# Reading a nanobody interface on a DUF4936 protein

The surface this nanobody covers is mostly helical, with small alanine side chains lying among larger nonpolar and charged ones. It belongs to a DUF4936 domain-containing protein from Chromobacteriaceae.

The target sequence, possibly one domain of the protein: MTATLYCYFKAPAEPETVLNRFRALQMELAAAGWAGELLRRCDDADTWMEVYPGIADRDVFRSAWQAARLRHGLSLPASEEWFQPL

The starting nanobody: EVQLVESGGGVVQPGGSLRLSCAASGFTISDYDMYWYRQAAGIERELIASIYPVGGTYYVDSVKGRFTISRDNSENTMYLQMNSLRAEDTGLYYCAKELDADDLFDDLDLDELYVWGQGTLVTVSS

Modelled complex:
């Protein structure tokens, strides 16, 4: 059974630079086999969210994801929420 | 014992080519995320390229289209083919193996994510 990670946070002060780093992060994770998206809340442009669906092993993914964030200089405070289908 | 030995560095003119090798021992290279990093004088190490067990590759924008990461599983060796070299490519090039998931902890520094080789120096000079 697979799960989806939703990780949301407040956008940083230099959003163009950080956006490019998230794009690079997600390109790297996609090359590793994990697709993702980066979203912005419709009613609050300062809230961004990473979404990674289809995760088979949450501990394995979370470790790879945290290492990738470190590689790309993305150590932002964030809320992590894990969901699975009903 | 896990070891990584880089080779193939040297002095090359702008526009030239080099192929770096990373010979691995103590593990099977195709089972792990593998990386090339470089470090210019006075600057932190920067990620250059990655290759994954599934065969996917990733490149940073500054080398995309010029560098190619690959591996030869029969020789247990990773390569970095560097073409159209520029002065800004000068630096010490490292290969790196990602630690096993059980060895990763929160709050790790970049250096703590990997087993590192000793580096091979690339100088692009006219």
């Amino acid at each position: 059974m697979t799960a989806t990670l939703y990780c949301y946070f407040k956008a940083p002060a230099e959003p163009e630079t950080v956006l490019n780093r998230f794009r690079a992060l997600q390109m790297e994770l996609a090359a590793a086999g994990w697709a993702g998206e980066l979203l912005r809340r419709c009613d609050d442009a300062d809230t961004w969210m990473e979404v990674y669906p289809g995760i088979a092993d949450r501990d394995v993914f979370r470790s790879a994801w945290q290492a990738a964030r470190l590689r790309h200089g993305l150590s932002l405070p964030a809320s992590e929420e894990w969901f699975q289908p009903l | 014992e896990v070891q990584l030995v880089e080779s193939g560095g040297g002095v090359v003119q702008p526009g030239g080519s080099l192929r770096l090798s990373c010979a691995a021992s103590g593990f099977t290279i195709s089972d792990y995320d593998m990386y090339w990093y470089r470090q210019a004088a006075g600057i932190e190490r920067e990620l250059i390229a990655s290759i994954y067990p599934v065969g996917g590759t990733y490149y940073v924008d500054s080398v995309k289209g010029r560098f190619t990461i690959s591996r030869d599983n029969s020789e247990n060796t990773m390569y970095l083919q560097m073409n159209s070299l520029r002065a800004e490519d000068t630096g010490l090039y490292y290969c790196a193996k990602e630690l096993d998931a059980d060895d990763l902890f929160d709050d790790l520094d970049l250096d703590e994510l990997y087993v590192w080789g000793q580096g091979t120096l690339v100088t692009v000079s006219s």

All structures and outcomes here come from predictions of the complex and its interface, and none is measured. Each step alters the working design, the best variant so far, and is compared with it. Residues are numbered sequentially along each chain, without an antibody numbering scheme, and substitutions always belong to the binder.

## Y52W

In the binder's CDR2, Y52 hydrogen-bonds to target E28 and rests against E28, A31 and A32. What happens when it becomes tryptophan?

The modelled interface deteriorates, so Y52 stays. The variant has no reliable placement on the target. Tryptophan lacks the hydroxyl, and its larger ring may fit poorly against the helix.

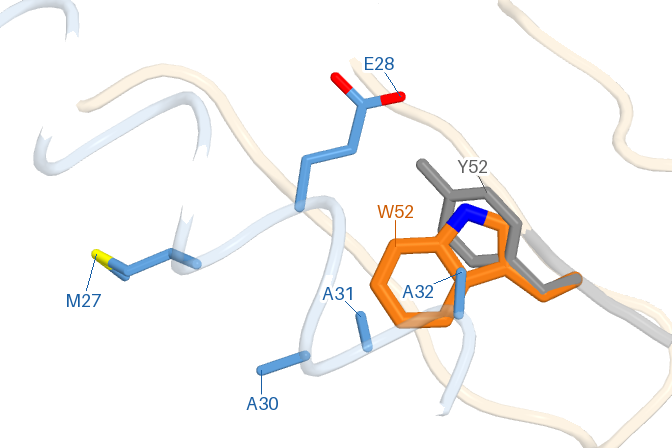
Y52W on the earlier pose near target E28, A31 and A32, with the old side chain gray, the new one orange and target residues blue. Throughout, dashed lines are the polar contacts of just the one model drawn; the text counts only contacts that most of the models share.

## V54N/T57I

Binder V54 lies against target A32, while T57 only grazes target A31. How does an amide at 54 fare alongside isoleucine at 57?

The pair comes out ahead in the prediction and becomes the working design. N54 hydrogen-bonds to the backbone of target A31, while I57 remains marginal. An amide can use backbone groups that small alanines leave accessible, a plausible benefit, though neither substitution is tested alone.

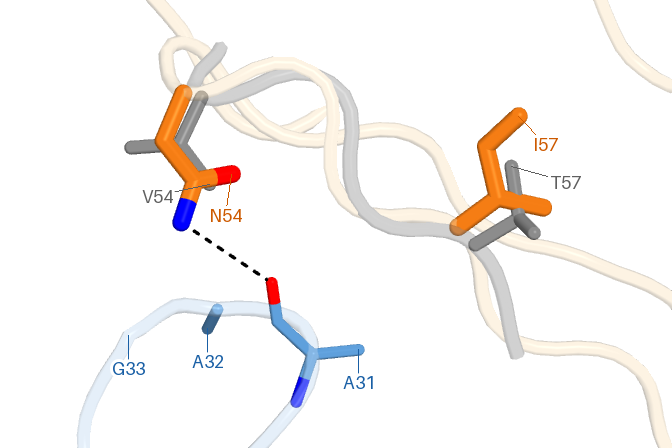
V54N/T57I beside target A31, A32 and G33.

## Y58E

The ring of Y58, also in CDR2, covers target M27, E28 and H72. What does glutamate do in its place?

The modelled interface deteriorates sharply, and Y58 is kept. No dependable pose emerges. Losing the ring and bringing a negative charge toward target E28 could both contribute.

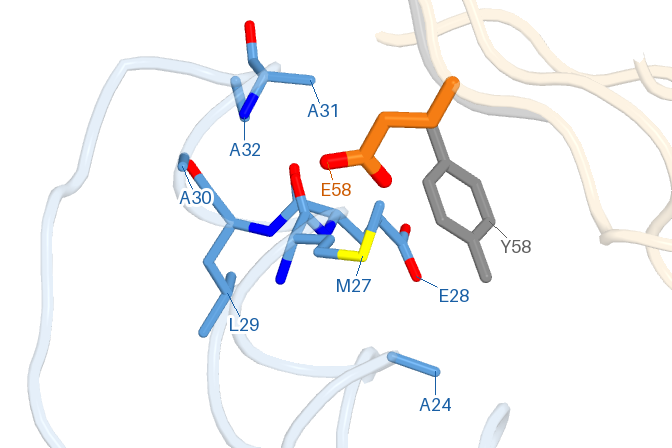
Y58E on the earlier pose, near target A24, M27 and E28.

## A101L

In CDR3, A101 just reaches target V60. How does the longer leucine compare?

The modelled interface improves, and L101 is carried forward. It brushes target S63 and A67. Extra nonpolar surface may help, but such light contacts do not fully explain the gain.

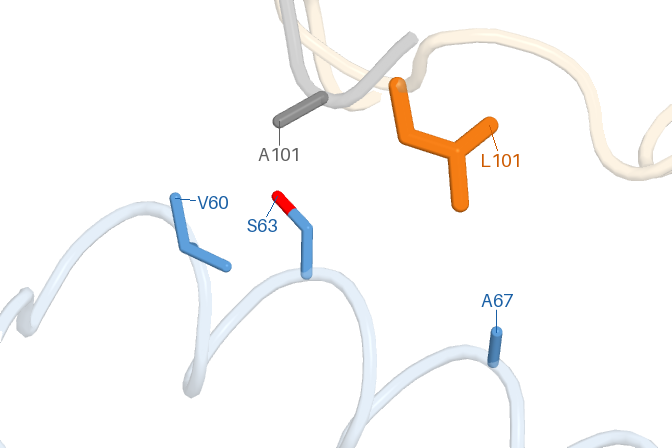
A101L with target V60, S63 and A67.

## D33A/Y114Q

D33 in CDR1 has no consistent target partner, whereas Y114 in CDR3 hydrogen-bonds to target R71. What follows from changing them to alanine and glutamine?

This variant comes out far behind in the prediction and is set aside. Its placement is uncertain. Glutamine may be unable to reproduce the tyrosine's reach toward R71, although D33A could share responsibility.

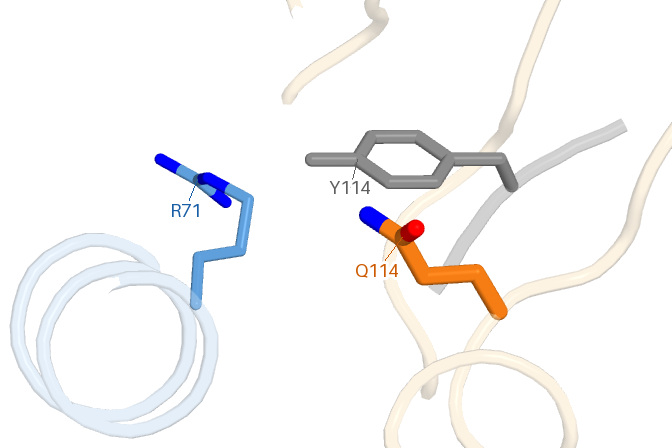
Y114Q beside target R71.

## Y58N

Binder Y58 still sits against target M27, E28 and H72. How does a small, uncharged amide fare here?

It falls far behind in the prediction, leaving tyrosine in place. The pose shifts, and N58 meets target A24 and M27. Binder Y52 loses its hydrogen bond to target E28, binder N54 loses one to the backbone of target A32, and binder D33 approaches the like-charged E28. Since both an acid and a neutral amide do badly at 58, the ring itself probably matters.

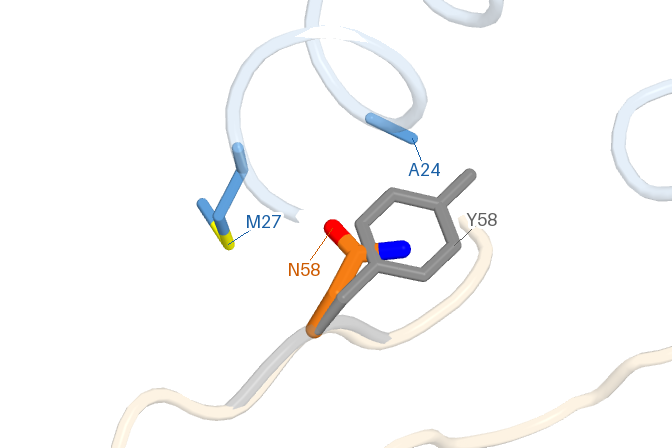
Y58N near target A24 and M27, with the old binder laid onto the new pose.

## D109T

CDR3 residue D109 makes only glancing contact with target L70. Does exchanging its charge for threonine's hydroxyl make a difference?

The modelled interface is essentially unchanged, and the working design keeps D109. Threonine touches L70 just as lightly, suggesting that the charge matters little in this pose.

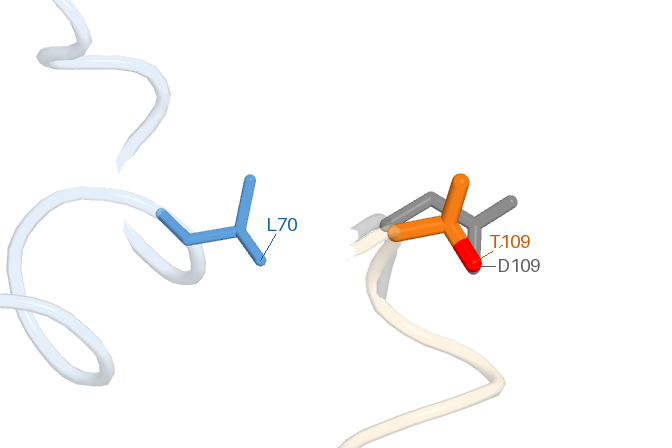
D109T beside target L70.

## S50Y/D109W

Binder S50 skims target E28, and binder D109 skims target L70. What is the effect of large aromatic side chains at both positions?

The result is a large deterioration of the modelled interface, and neither is retained. The binder cannot be placed with confidence. Crowding is a possible cause, since a light contact need not mean spare room, but either ring could be responsible.

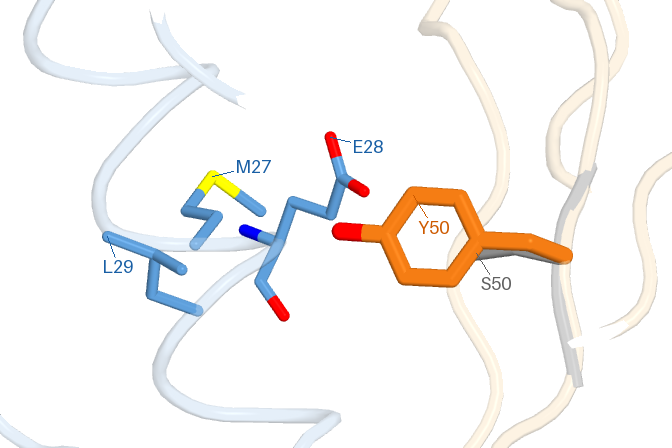
S50Y on the earlier pose, with target M27, E28 and L29.

## L113N

L113 in CDR3 nestles against target A67 and L70. What happens with asparagine, similar in size but polar?

The variant comes out far behind in the prediction, so leucine remains. No trustworthy pose is found. Alanine and leucine side chains offer an amide no hydrogen bonds, so this patch probably needs a nonpolar partner.

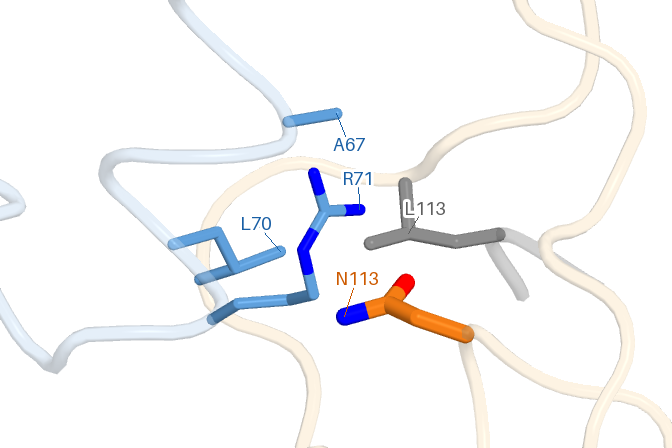
L113N with target A67, L70 and R71.

## L108Y

Binder L108 sits at the edge of contact with target L70. How does tyrosine compare?

The two come out about level in the prediction, and L108 stays. Y108 also scarcely reaches L70, as might be expected at a peripheral position.

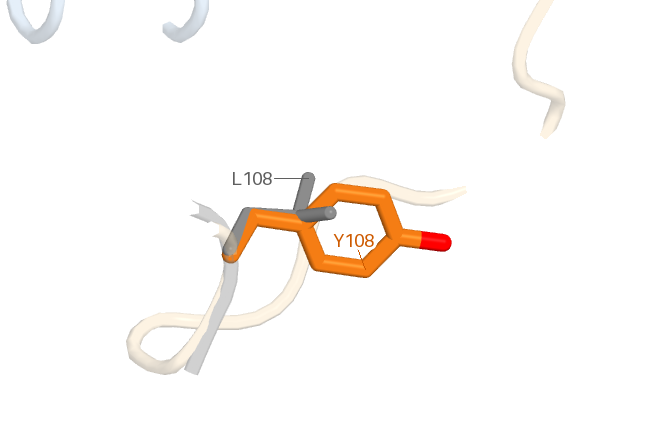
The L108Y site, with no target residue near enough to be drawn.

## L101S/L108Y

Binder L101 brushes target S63 and A67, while L108 grazes target L70. What if serine at 101 accompanies the tyrosine at 108?

The modelled interface deteriorates greatly, and both leucines are kept. The pose becomes unreliable. Because L108Y alone is neutral, L101S is the likelier cause. Position 101 may prefer nonpolar character, though its faint contacts hardly account for so large an effect.

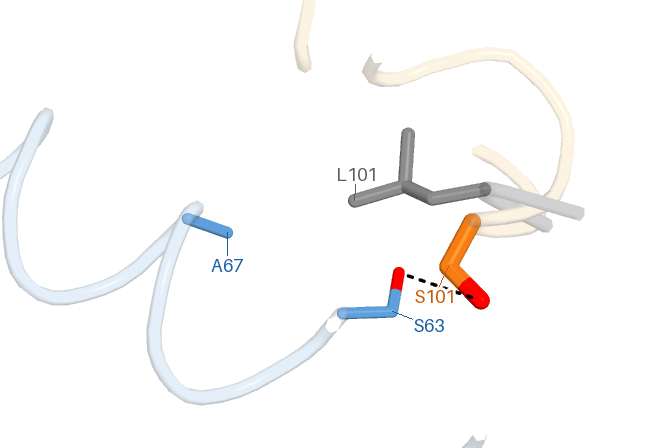
L101S near target S63 and A67.

## M34T/N54V/Y58F

Binder M34 has no stable target contact, N54 hydrogen-bonds to the backbone of target A31 and A32, and Y58 covers target M27, E28 and H72. How do threonine, valine and phenylalanine fare together?

They come out behind in the prediction and are dropped. F58 keeps the ring's contacts and adds target A24, binder Y52 now rests on target E28, and T34 stays out of contact. V54 touches target A32 without the backbone hydrogen bonds. Their loss is a reasonable explanation, but this step does not isolate it.

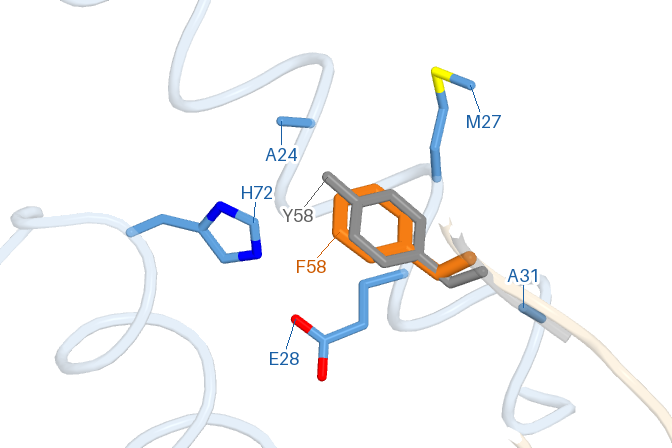
Y58F among target A24, M27, E28 and H72.

## M34T/N54T/I57T

Of these binder residues, N54 bonds to the backbone of target A31 and A32, I57 grazes A31, and M34 has no regular partner. What does threonine at each position bring?

The modelled interface deteriorates severely, so the working design stands. With no credible pose, the cause is unclear. Threonine may be too short to replace the amide's bonds, and M34T may disturb the nanobody's own core.

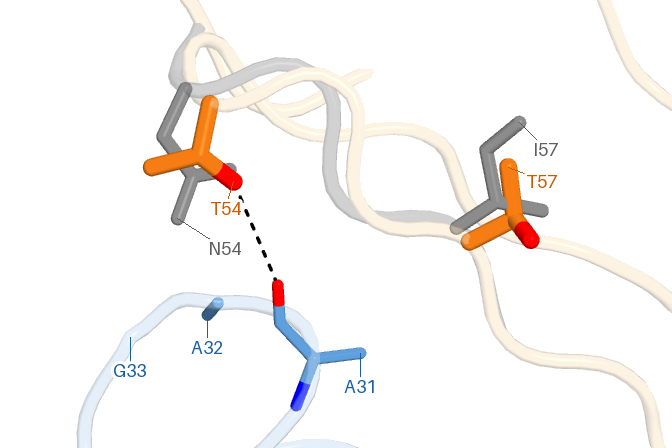
N54T/I57T beside target A31, A32 and G33.

## Y52K/I57V/L104N

Binder Y52 hydrogen-bonds to target E28 and lies over A31 and A32. Binder I57 skims A31, and L104 makes no lasting contact. How does the complex respond to lysine, valine and asparagine?

The combination lands far behind in the prediction and is discarded. Its pose is unresolved. Lysine could in principle pair with E28, but it lacks a flat face to cover the alanines. The other substitutions may also contribute.

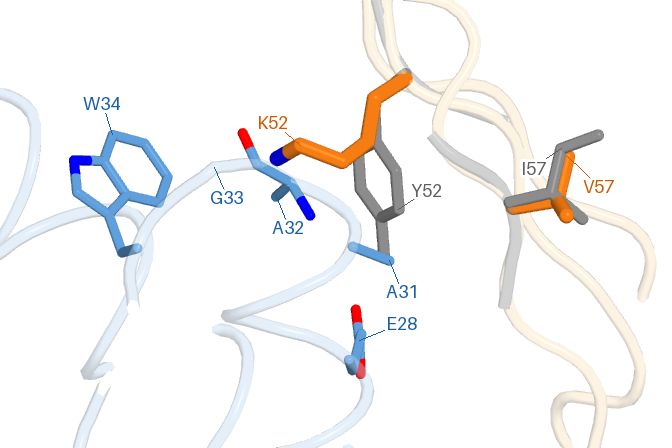
Y52K/I57V on the earlier pose, near target E28, A31, A32 and W34.

## D33G

Binder D33 still has no consistent contact with the target. What comes of removing its side chain?

The modelled interface improves, and G33 joins the working design. Glycine makes no steady contact either, but binder Y52 settles against target E28 and binder L101 against target V60, while binder Y35 loses its hydrogen bond to target R71. The benefit appears indirect, perhaps from a freer backbone or less negative charge near E28. The earlier D33A, paired with Y114Q, cannot distinguish these possibilities.

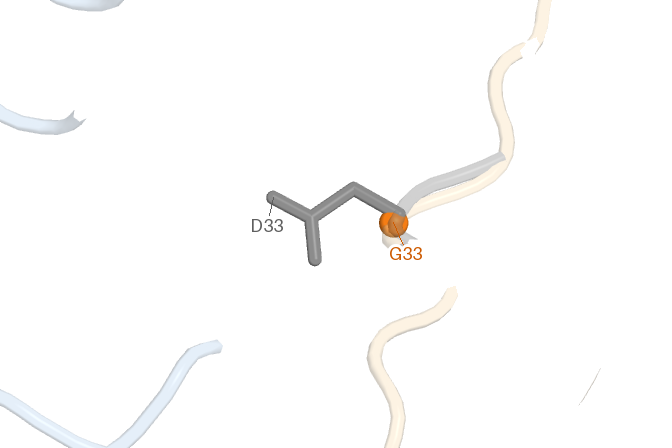
The D33G site, with no target residue close enough to be shown.

## I57T/L101P/D109T

Binder L101 now rests on target V60, while I57 and D109 lightly touch target A31 and L70, respectively. What happens with proline at 101 and threonine at the other two?

This variant comes out ahead in the prediction and becomes the working design. The pose shifts, placing P101 against target D59, while both threonines remain marginal. Binder Y37 gains a hydrogen bond to target R71, and binder L47 meets that arginine as Y35 leaves it. Binder Y52 gives up target E28 and reaches target W34. Proline may shape CDR3 to favor this arrangement, but the credit belongs to the combination.

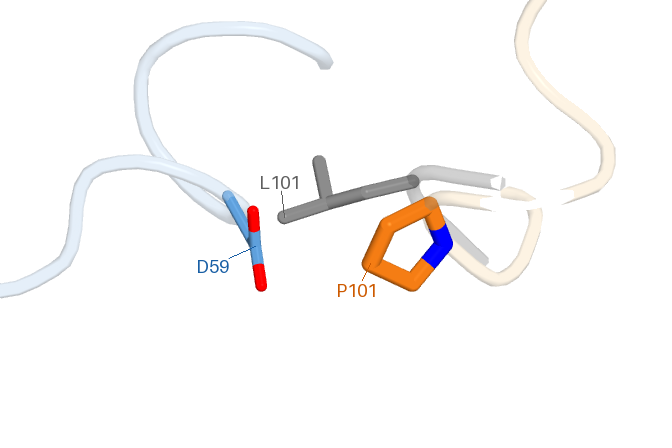
L101P beside target D59, with the old binder laid onto the new pose.

## Y52V/E98N

Binder Y52 now contacts target A32, W34 and A64, and E98 in CDR3 lies along target V60 and S63. How do shorter side chains fare at both sites?

The modelled interface deteriorates steeply, and neither substitution is adopted. No convincing pose remains. Valine and asparagine probably cannot span the same surfaces, though their effects cannot be separated.

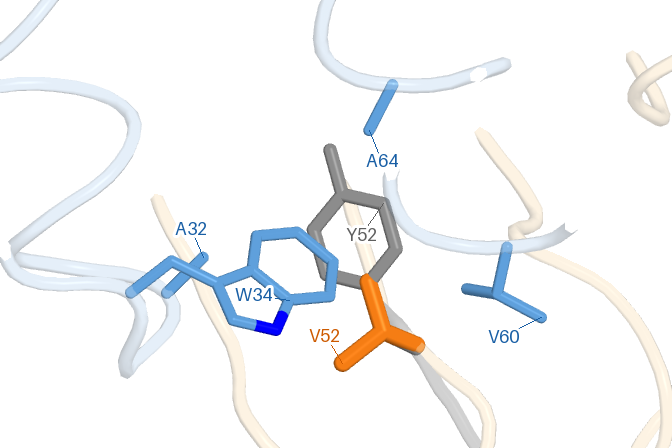
Y52V on the earlier pose, with target A32, W34, V60 and A64.

## The resulting design and the target's preferences

The best design overall carries D33G/V54N/A101P/D109T, with position 57 back at threonine. It comes out far ahead of the start in the prediction, and its interface is modelled with confidence.

Its sequence: EVQLVESGGGVVQPGGSLRLSCAASGFTISDYGMYWYRQAAGIERELIASIYPNGGTYYVDSVKGRFTISRDNSENTMYLQMNSLRAEDTGLYYCAKELDPDDLFDDLTLDELYVWGQGTLVTVSS

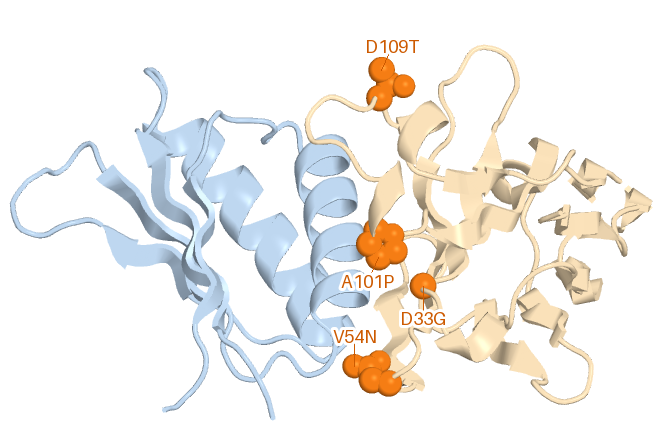
The whole final complex, with the target pale blue, the binder pale orange and side chains that differ from the start as orange spheres.

The predictions favor aromatic rings in CDR2, with Y52 over target A32, W34 and A64, and Y58 against target E28. Nearby, binder P53 touches target V60. Asparagine is the favored residue at 54, although it is only tested in combinations and its backbone bonds are seen in earlier poses.

In CDR3, they favor nonpolar side chains along the target's helix: L113 on target Q66, A67 and L70, L104 on target R62, S63 and Q66, and P101 on target D59. The long side chain of binder E98 covers target V60 and S63. Polar links accompany this packing, as the backbone of binder F105 hydrogen-bonds to target Q66 and binder D106 forms a salt bridge with target R62, despite lying near the target's acidic E80. Target R71 is met by binder L110 and by framework residues L47 and Y37, the last supplying a hydrogen bond.

The predictions disfavor tryptophan at 52, small polar or acidic replacements at 58, and asparagine at 113. Combined substitutions also caution against losing the ring at 52 or 114, placing serine at 101, or adding bulk at 50 and 109 together. They tolerate tyrosine at 108 or threonine at 109, and they favor glycine at 33 with the aromatic and leucine contacts kept intact.